Designing a minibinder for ribosomal protein uL6

The target is large ribosomal subunit protein uL6 from Chloroflexus aggregans.

Target sequence: MSRIGKRPITVPKGVQVTIGEQNLVTVKGPKGTLTQKLHPDMIIKQEGDVITVQRPSDEKLHRSLHGLTRTLINNMIVGVTQGWQRALEINGVGYRAQLEGKTLVLNLGFSHPVRIEPPPNISYIVGERKSANDPLSLTVVGIDKQQVGEEAARIRSLRPPEPYKGKGIKYLEEKIRRKAGKAGKAK

Starting binder: DEEEKRRLRRIDNALFIIAIKLMEMLNEAEDENPYGESDEGVRRIMTLNRLIRQTQRMLIIVAIRLMQ

The predicted pose of the binder on its target:
Amino acid sequence: MSRIGKRPITVPKGVQVTIGEQNLVTVKGPKGTLTQKLHPDMIIKQEGDVITVQRPSDEKLHRSLHGLTRTLINNMIVGVTQGWQRALEINGVGYRAQLEGKTLVLNLGFSHPVRIEPPPNISYIVGERKSANDPLSLTVVGIDKQQVGEEAARIRSLRPPEPYKGKGIKYLEEKIRRKAGKAGKAK
Amino acid sequence: DEEEKRRLRRIDNALFIIAIKLMEMLNEAEDENPYGESDEGVRRIMTLNRLIRQTQRMLIIVAIRLMQ
């Protein structure tokens, strides 16, 4: 069910939307430019600072395409204005994160640091840690919603939180289920 | 030329059907795991985001070919 597909999309000031041939849509804003191919059956019109998406029929496929098209346009507008981001925390004594230029350098207990060159349109913000026991903040920032989601999850997967001390990389809001320190206790 | 364009349009439609399904699955996965609370949920969300991006890249390639 796609209530999103019928609601008009407001184009903020500073954003230029170009609806090209075959619905190749380009959205340009303060944070950058995104281009996506949208389904050519969808009728995309801009009147002033409002974009509407109309479907040619009420068939199930057209209803689904209608919702998808509106969602993708909205995500591009948000991306080039506000941006998308995903916050992570790094927990553990000896675990570190820093930026060397734009390159994210992670010390996660491997034999070598993990070096991550940001893909285009991705950047990282590394926070400060007051003490070795405090979490270290790491935020993935970008204009492409799916790209930010993928990058954040990839970084978390490098060292998922372990269940006893919670050492590892987690999402900021993530609640880690911890086990008591009784594992392996023998008579 | 016209035969290739018809083939490209069929590929285009298939990719959009895939995109619809992937977005539905992503919405469901995010509703079930809104804060990345399980490793399985996080891996699923990561994979779905990656597949959606790959589908979008293929759609751009098809669009470029259709404009030639």
């Amino acid at each position: 069910m796609s209530r999103i597909g019928k609601r008009p999309i407001t184009v903020p000031k500073g954003v230029q939307v170009t609806i090209g041939e075959q619905n190749l849509v380009t959205v340009k804003g303060p944070k950058g430019t995104l281009t996506q191919k949208l389904h050519p059956d969808m009728i995309i019109k801009q009147e002033g600072d409002v974009i509407t998406v109309q479907r040619p029929s009420d068939e199930k496929l057209h209803r689904s395409l209608h919702g998808l098209t509106r969602t993708l346009i909205n995500n591009m507008i948000v991306g080039v204005t506000q941006g998308w981001q995903r916050a992570l925390e790094i927990n553990g004594v000896g675990y570190r994160a820093q930026l060397e230029g734009k390159t994210l350098v992670l010390n996660l207990g491997f034999s070598h640091p993990v070096r991550i060159e940001p893909p285009p349109n991705i950047s990282y913000i590394v926070g400060e840690r007051k003490s070795a026991n405090d979490p270290l903040s790491l935020t993935v920032v970008g204009i492409d919603k799916q790209q930010v989601g993928e990058e954040a999850a990839r970084i978390r997967s490098l060292r998922p939180p372990e269940p006893y001390k919670g050492k590892g990389i987690k999402y900021l809001e993530e609640k880690i289920r911890r086990k008591a320190g009784k594992a392996g206790k023998a008579k | 030329d016209e035969e290739e364009k018809r083939r490209l349009r069929r590929i285009d439609n298939a990719l959009f059907i895939i995109a619809i399904k992937l977005m539905e699955m992503l919405n469901e996965a995010e509703d079930e795991n809104p804060y990345g609370e399980s490793d399985e949920g996080v891996r699923r969300i990561m994979t779905l985001n990656r597949l959606i991006r790959q589908t979008q890249r293929m759609l751009i390639i098809v669009a470029i070919r259709l404009m030639q």

All structures and outcomes here come from computation, and none has been measured experimentally.

Candidate 1 makes two edits, F16Y and I60P. Phe16, on the binder's first helix, rests against the target's Lys37, Leu38, His39 and Leu65, while Ile60, on the second, only grazes the stretch around Lys37. Once both edits are made, the predicted interaction is severely undermined, and the starting design remains the incumbent. No reliable bound arrangement emerges. Proline tends to break helices, making it a natural suspect, but tyrosine's added hydroxyl could also contribute.

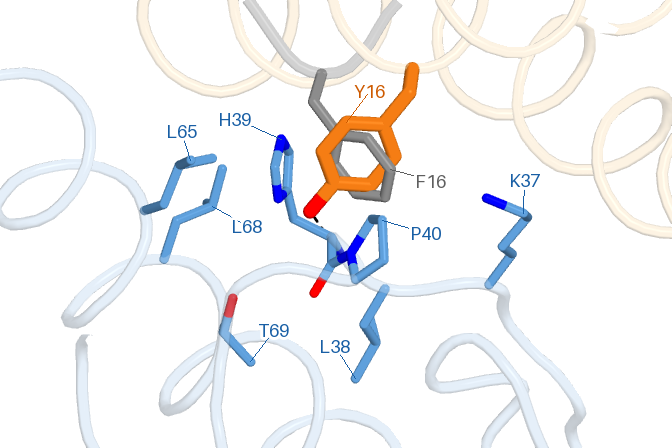
F16Y beside the target's Lys37, Leu38, His39 and Leu65, with the old side chain gray, the new one orange and target residues blue. The close-ups each come from a single predicted structure, whose polar contacts are dashed; the discussion ignores those that don't recur across predictions.

Candidate 2 tries N49E on the second helix, where Asn49 lies against the target's Gln146, Gly149 and Glu150. Per the model, binding drops far below the incumbent's, and the binder cannot be placed with confidence. Glutamate is longer and negatively charged, so it may both crowd this spot and repel Glu150.

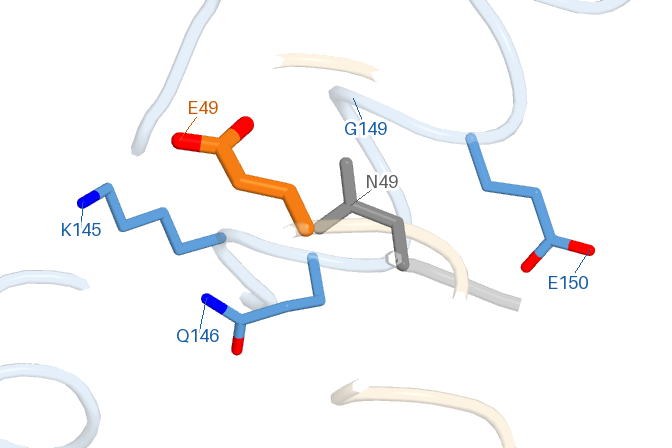
N49E near the target's Gln146, Gly149 and Glu150.

Candidate 3 carries R50K. The binder's Arg50 leans on the target's Glu150. Versus the incumbent, the edited binder is predicted to bind about equally well, and the edit is not kept. Lys50 makes the same contact, suggesting that one long, positive side chain serves much like the other here.

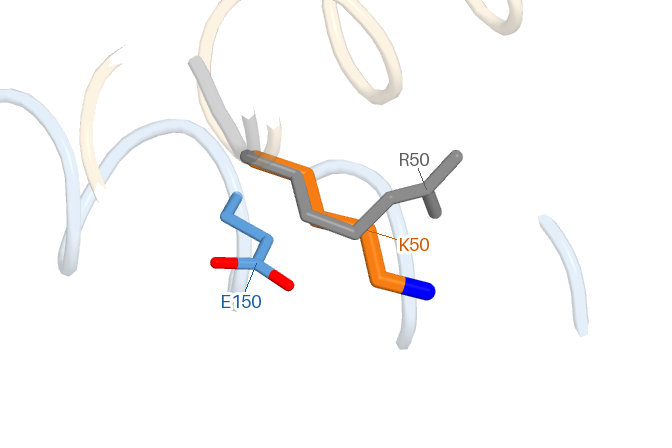
R50K beside the target's Glu150.

Candidate 4 combines I52Y, I60T and A63T, all on the second helix. Ile52 contacts the target's Gln146, Ala63 sits against its Lys37, and Ile60 makes only glancing contact. With these edits on the binder, predicted binding is far down against the incumbent, and no dependable complex forms. Tyrosine adds bulk and threonine is a poor helix former, but their effects cannot be separated.

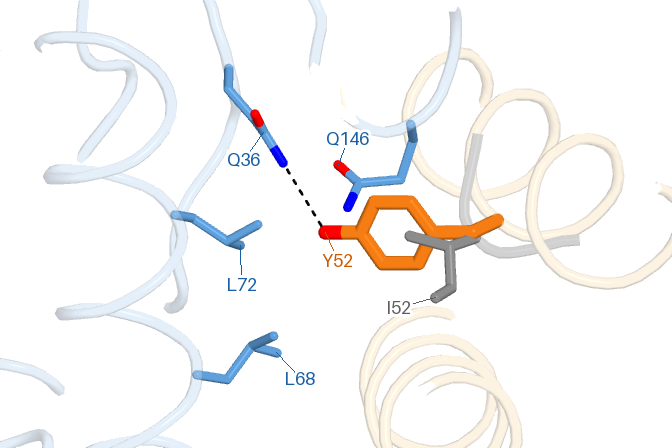
I52Y with the target's Gln36, Leu68, Leu72 and Gln146.

Candidate 5 brings together F16R, M23Q and R50F. Phe16 covers the target patch around Leu38 and Leu65, Met23 touches the target's Leu68, and Arg50 meets its Glu150. Carrying all three, the binder is expected to bind far worse than the incumbent, and its position becomes uncertain. The chemistry looks mismatched on both helices: polar groups now face leucines, and a greasy ring faces an acid. Any or all of these could be responsible.

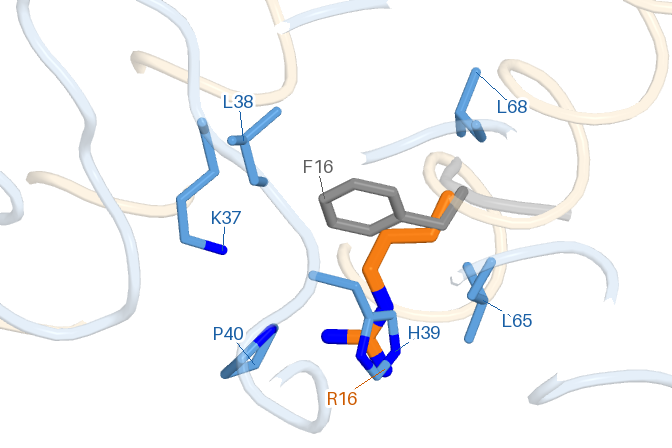
F16R overlaid on the incumbent's pose, near the target's Leu38, His39, Leu65 and Leu68.

Candidate 6 makes the single edit L59V. Leu59, on the second helix, lies against the target's Lys37. Once it becomes valine, the modelled interaction is much weaker than the incumbent's, with no convincing placement. Valine is shorter and branches right next to the backbone, so it may reach the lysine's hydrocarbon stem less well and support the helix less effectively.

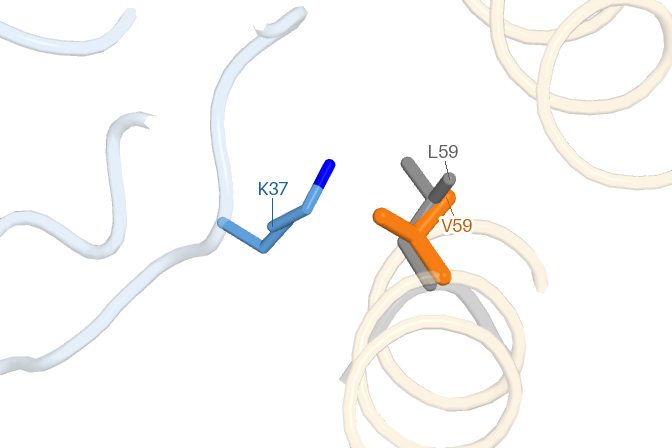
L59V next to the target's Lys37.

Candidate 7 pairs F16A with R53Y. Phe16 supplies the ring on the target's Leu38 and Leu65 patch, while Arg53 lies along the target's Gln146 and Gln147 and forms a salt bridge with Glu150. Per the model, binding falls steeply relative to the incumbent, leaving no trustworthy structure of the complex. Removing the ring and removing the charge are both plausible causes.

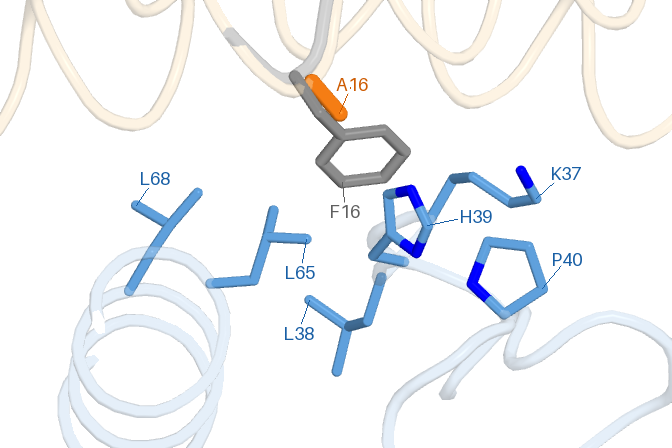
F16A overlaid on the incumbent's pose, with the target's Lys37, Leu38, His39 and Leu65.

Candidate 8 introduces R50M, R53K and L66K. Both arginines engage the target's Glu150, Arg53 through a salt bridge, and Leu66 touches the target's Gln22. Versus the incumbent, this combination is predicted to bind worse. Met50 still touches Glu150 and Lys66 gains a hydrogen bond to Gln22, but Lys53 pairs with the target's Asp144 instead of Glu150 and keeps Gln146 while losing Gln147. The binder's Met46 also leaves Glu150, and its Asn49 leaves Gln146. This looser grip may explain the decline, though no single edit can be blamed.

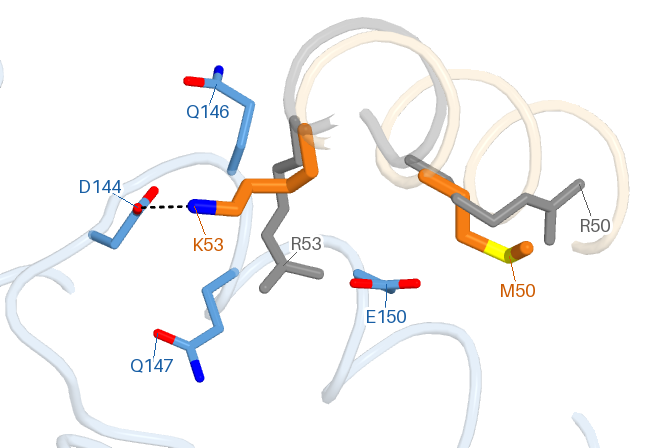
R53K and R50M among the target's Asp144, Gln146, Gln147 and Glu150.

Candidate 9 tests V42T. Val42, early in the second helix, nestles against the target's Ala153, Arg156 and Tyr171. With threonine on the binder, predicted binding is essentially flat, and the incumbent stays. Thr42 keeps Arg156 and Tyr171 but loses Ala153. Its shape resembles valine's, which probably lets this partly polar site accept it.

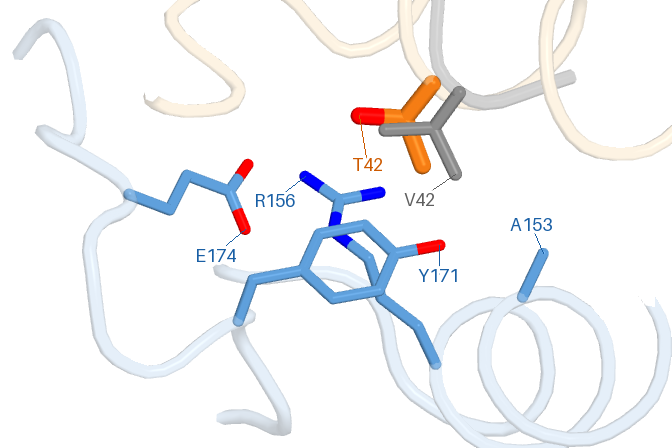
V42T with the target's Ala153, Arg156 and Tyr171.

Candidate 10 tries R50H, again replacing the arginine that leans on the target's Glu150. Carrying this edit, the binder is predicted to bind better and becomes the new incumbent. His50 stays against Glu150 and adds a hydrogen bond to it, although the binder's Met46 loses touch with that residue. Since neither arginine nor lysine forms a salt bridge from this position, a compact, well-placed hydrogen-bond donor seems more useful than a long, charged chain.

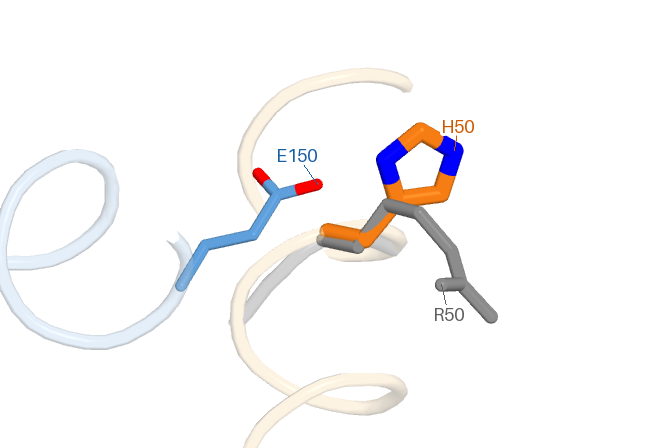
R50H beside the target's Glu150.

Candidate 11 adds L59I to the His50 design, altering the leucine that rests on the target's Lys37. Once the edit is made, the predicted interaction is weakened relative to the incumbent, so leucine stays. Ile59 still reaches Lys37, but the binder's Phe16 no longer does. Isoleucine shares valine's branch near the backbone, so both results suggest that shape matters here, with isoleucine's greater length perhaps softening the loss.

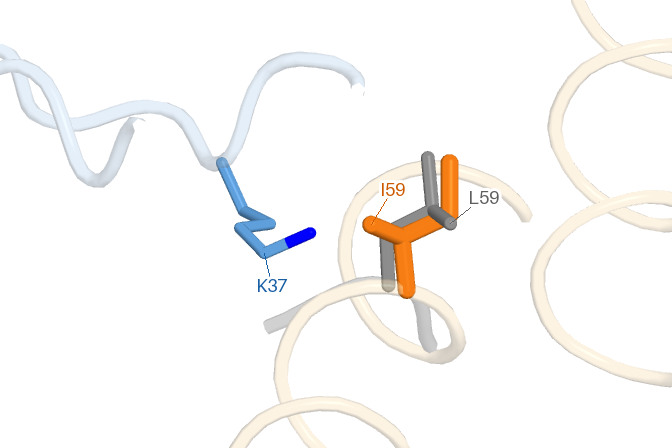
L59I next to the target's Lys37.

Candidate 12 makes L26S on the first helix, where Leu26 just brushes the target's Gln146. Per the model, binding moves sharply downward from the incumbent, and no credible bound arrangement remains. So faint a contact does not explain the loss. Leu26 may help hold the binder's own helices together, a job that small, polar serine would do poorly.

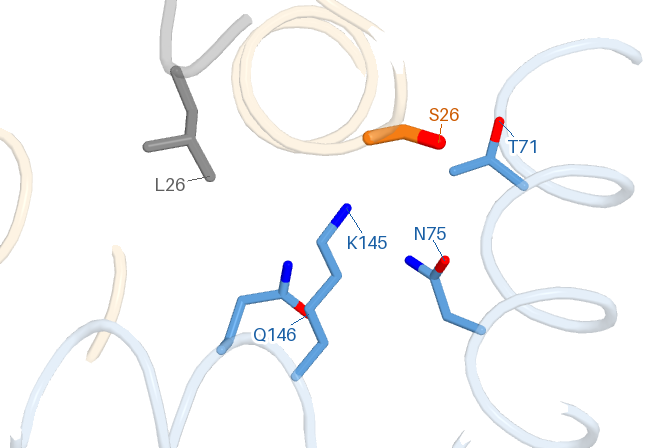
L26S overlaid on the incumbent's pose, near the target's Thr71, Asn75, Lys145 and Gln146.

Candidate 13 couples D12E with F16W on the first helix. Asp12 forms a salt bridge with the target's Lys37, and Phe16 contacts Lys37, Leu38, His39 and Leu65. Versus the incumbent, the pair is predicted to bind far better, and both edits are carried forward. Glu12 preserves the salt bridge, while Trp16 keeps the old ring's partners and extends to the target's Leu68. Elsewhere, the binder's Asn13 loses its hydrogen bond to His39, Ile20 leaves Leu68, and Val42 leaves Tyr171. The larger ring probably covers the hydrophobic patch more fully, but glutamate's longer reach and stronger helix preference may also help.

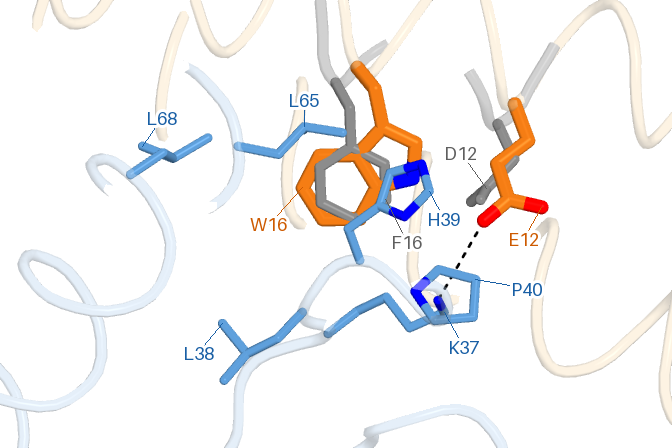
F16W and D12E with the target's Lys37, Leu38, His39, Leu65 and Leu68.

Candidate 14 tries E37D and R43K. The binder's Glu37, in the loop between its helices, makes a backbone hydrogen bond to the target's Glu174, and Arg43 skims the target's Ser157. With both edits on the binder, computed binding is about level with the incumbent's, and neither is retained. Asp37 now lies against the target's Arg177 and forms a salt bridge with it, while Lys43 has no lasting partner. The new bridge may simply compensate for the contacts given up.

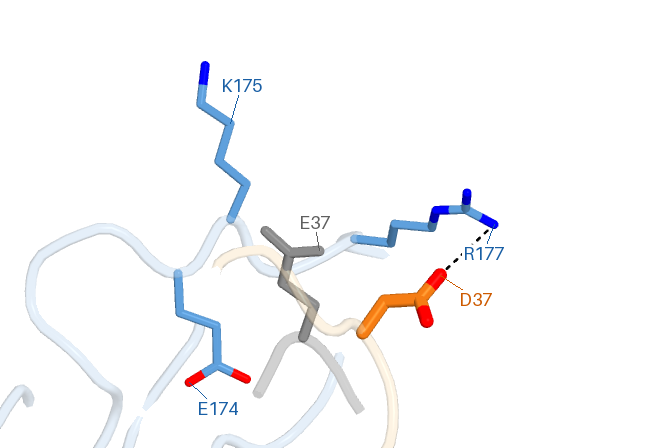
E37D near the target's Glu174, Lys175 and Arg177.

Candidate 15 combines A19L, Y35N and M46K. Ala19, on the first helix, scarcely reaches the target's Leu68. Tyr35, in the loop, rests on the target's Glu173 and Glu174, and Met46, on the second helix, lies against its Ala153 and Arg154. Carrying these edits, the binder is expected to bind better than the incumbent and takes its place. Leu19 settles against Leu68, Asn35 gives up Glu174 but hydrogen-bonds to Glu173, and Lys46 keeps methionine's contacts. Fuller hydrophobic packing and the new hydrogen bond could both help, though the credit belongs to the set.

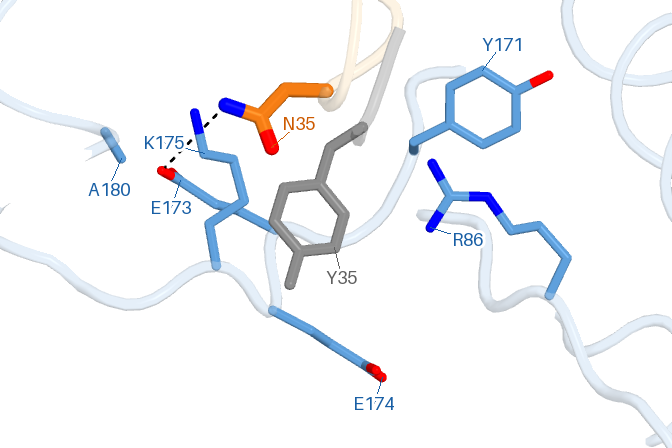
Y35N with the target's Arg86, Tyr171, Glu173 and Glu174.

Candidate 16 makes D31W and K46V. The binder's Asp31 has no persistent contact with the target, while Lys46 lies along the target's Ala153 and Arg154. Once these edits are made, the predicted interaction falls well short of the incumbent's, and both are dropped. Trp31 finds no steady partner either, and Val46 keeps only Ala153. Valine probably lacks the reach that methionine and lysine share, although an indirect effect of the tryptophan cannot be excluded.

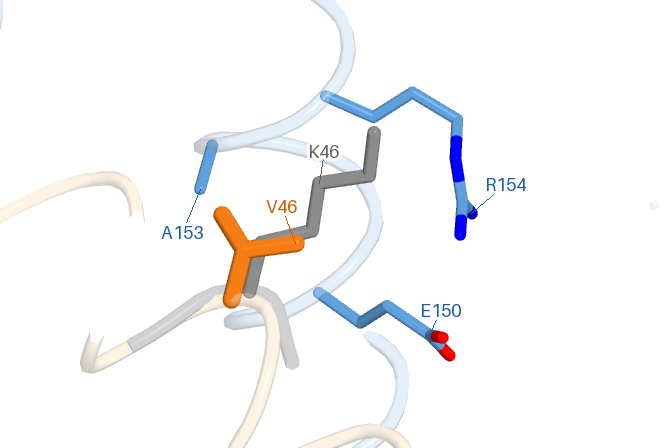
K46V with the target's Glu150, Ala153 and Arg154.

The best design overall is candidate 15, which carries D12E, F16W, A19L, Y35N, M46K and R50H. It is predicted to bind far better than the starting design, with a confidently modelled interface.

Final binder: DEEEKRRLRRIENALWIILIKLMEMLNEAEDENPNGESDEGVRRIKTLNHLIRQTQRMLIIVAIRLMQ

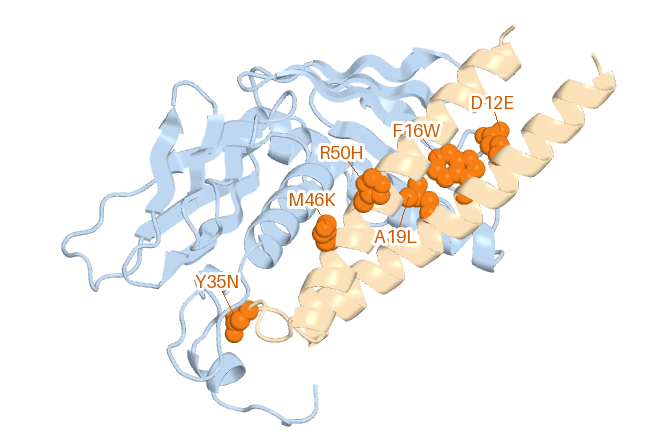
The final complex, with the target pale blue, the binder pale orange and side chains that differ from the start shown as orange spheres.

So what does this target want? On the binder's first helix, the predictions favor hydrophobic cover for the target's Leu38, Leu65 and Leu68: a large aromatic ring at position 16, supported by Leu19, Ile20 and Met23. The target's Lys37 is best met by an acid at binder position 12, with Leu59 and Ala63 packed against it.

Around the target's Glu150, the predictions favor neutral Asn49, a hydrogen-bonding His50 and a salt bridge from Arg53, with Ile52 on nearby Gln146. A long side chain at binder position 46 spans the target's Ala153 and Arg154, and either valine or threonine suits position 42. Around the binder's loop, Asn35 hydrogen-bonds to the target's Glu173, and Asp39 pairs with its Arg156.

The clearest things to avoid, each tested alone, are glutamate at binder position 49, valine or isoleucine at 59, and serine in place of Leu26. Combined edits also argue, less directly, against alanine or arginine at 16, replacing Arg53, shortening the side chain at 46, and putting proline in the second helix.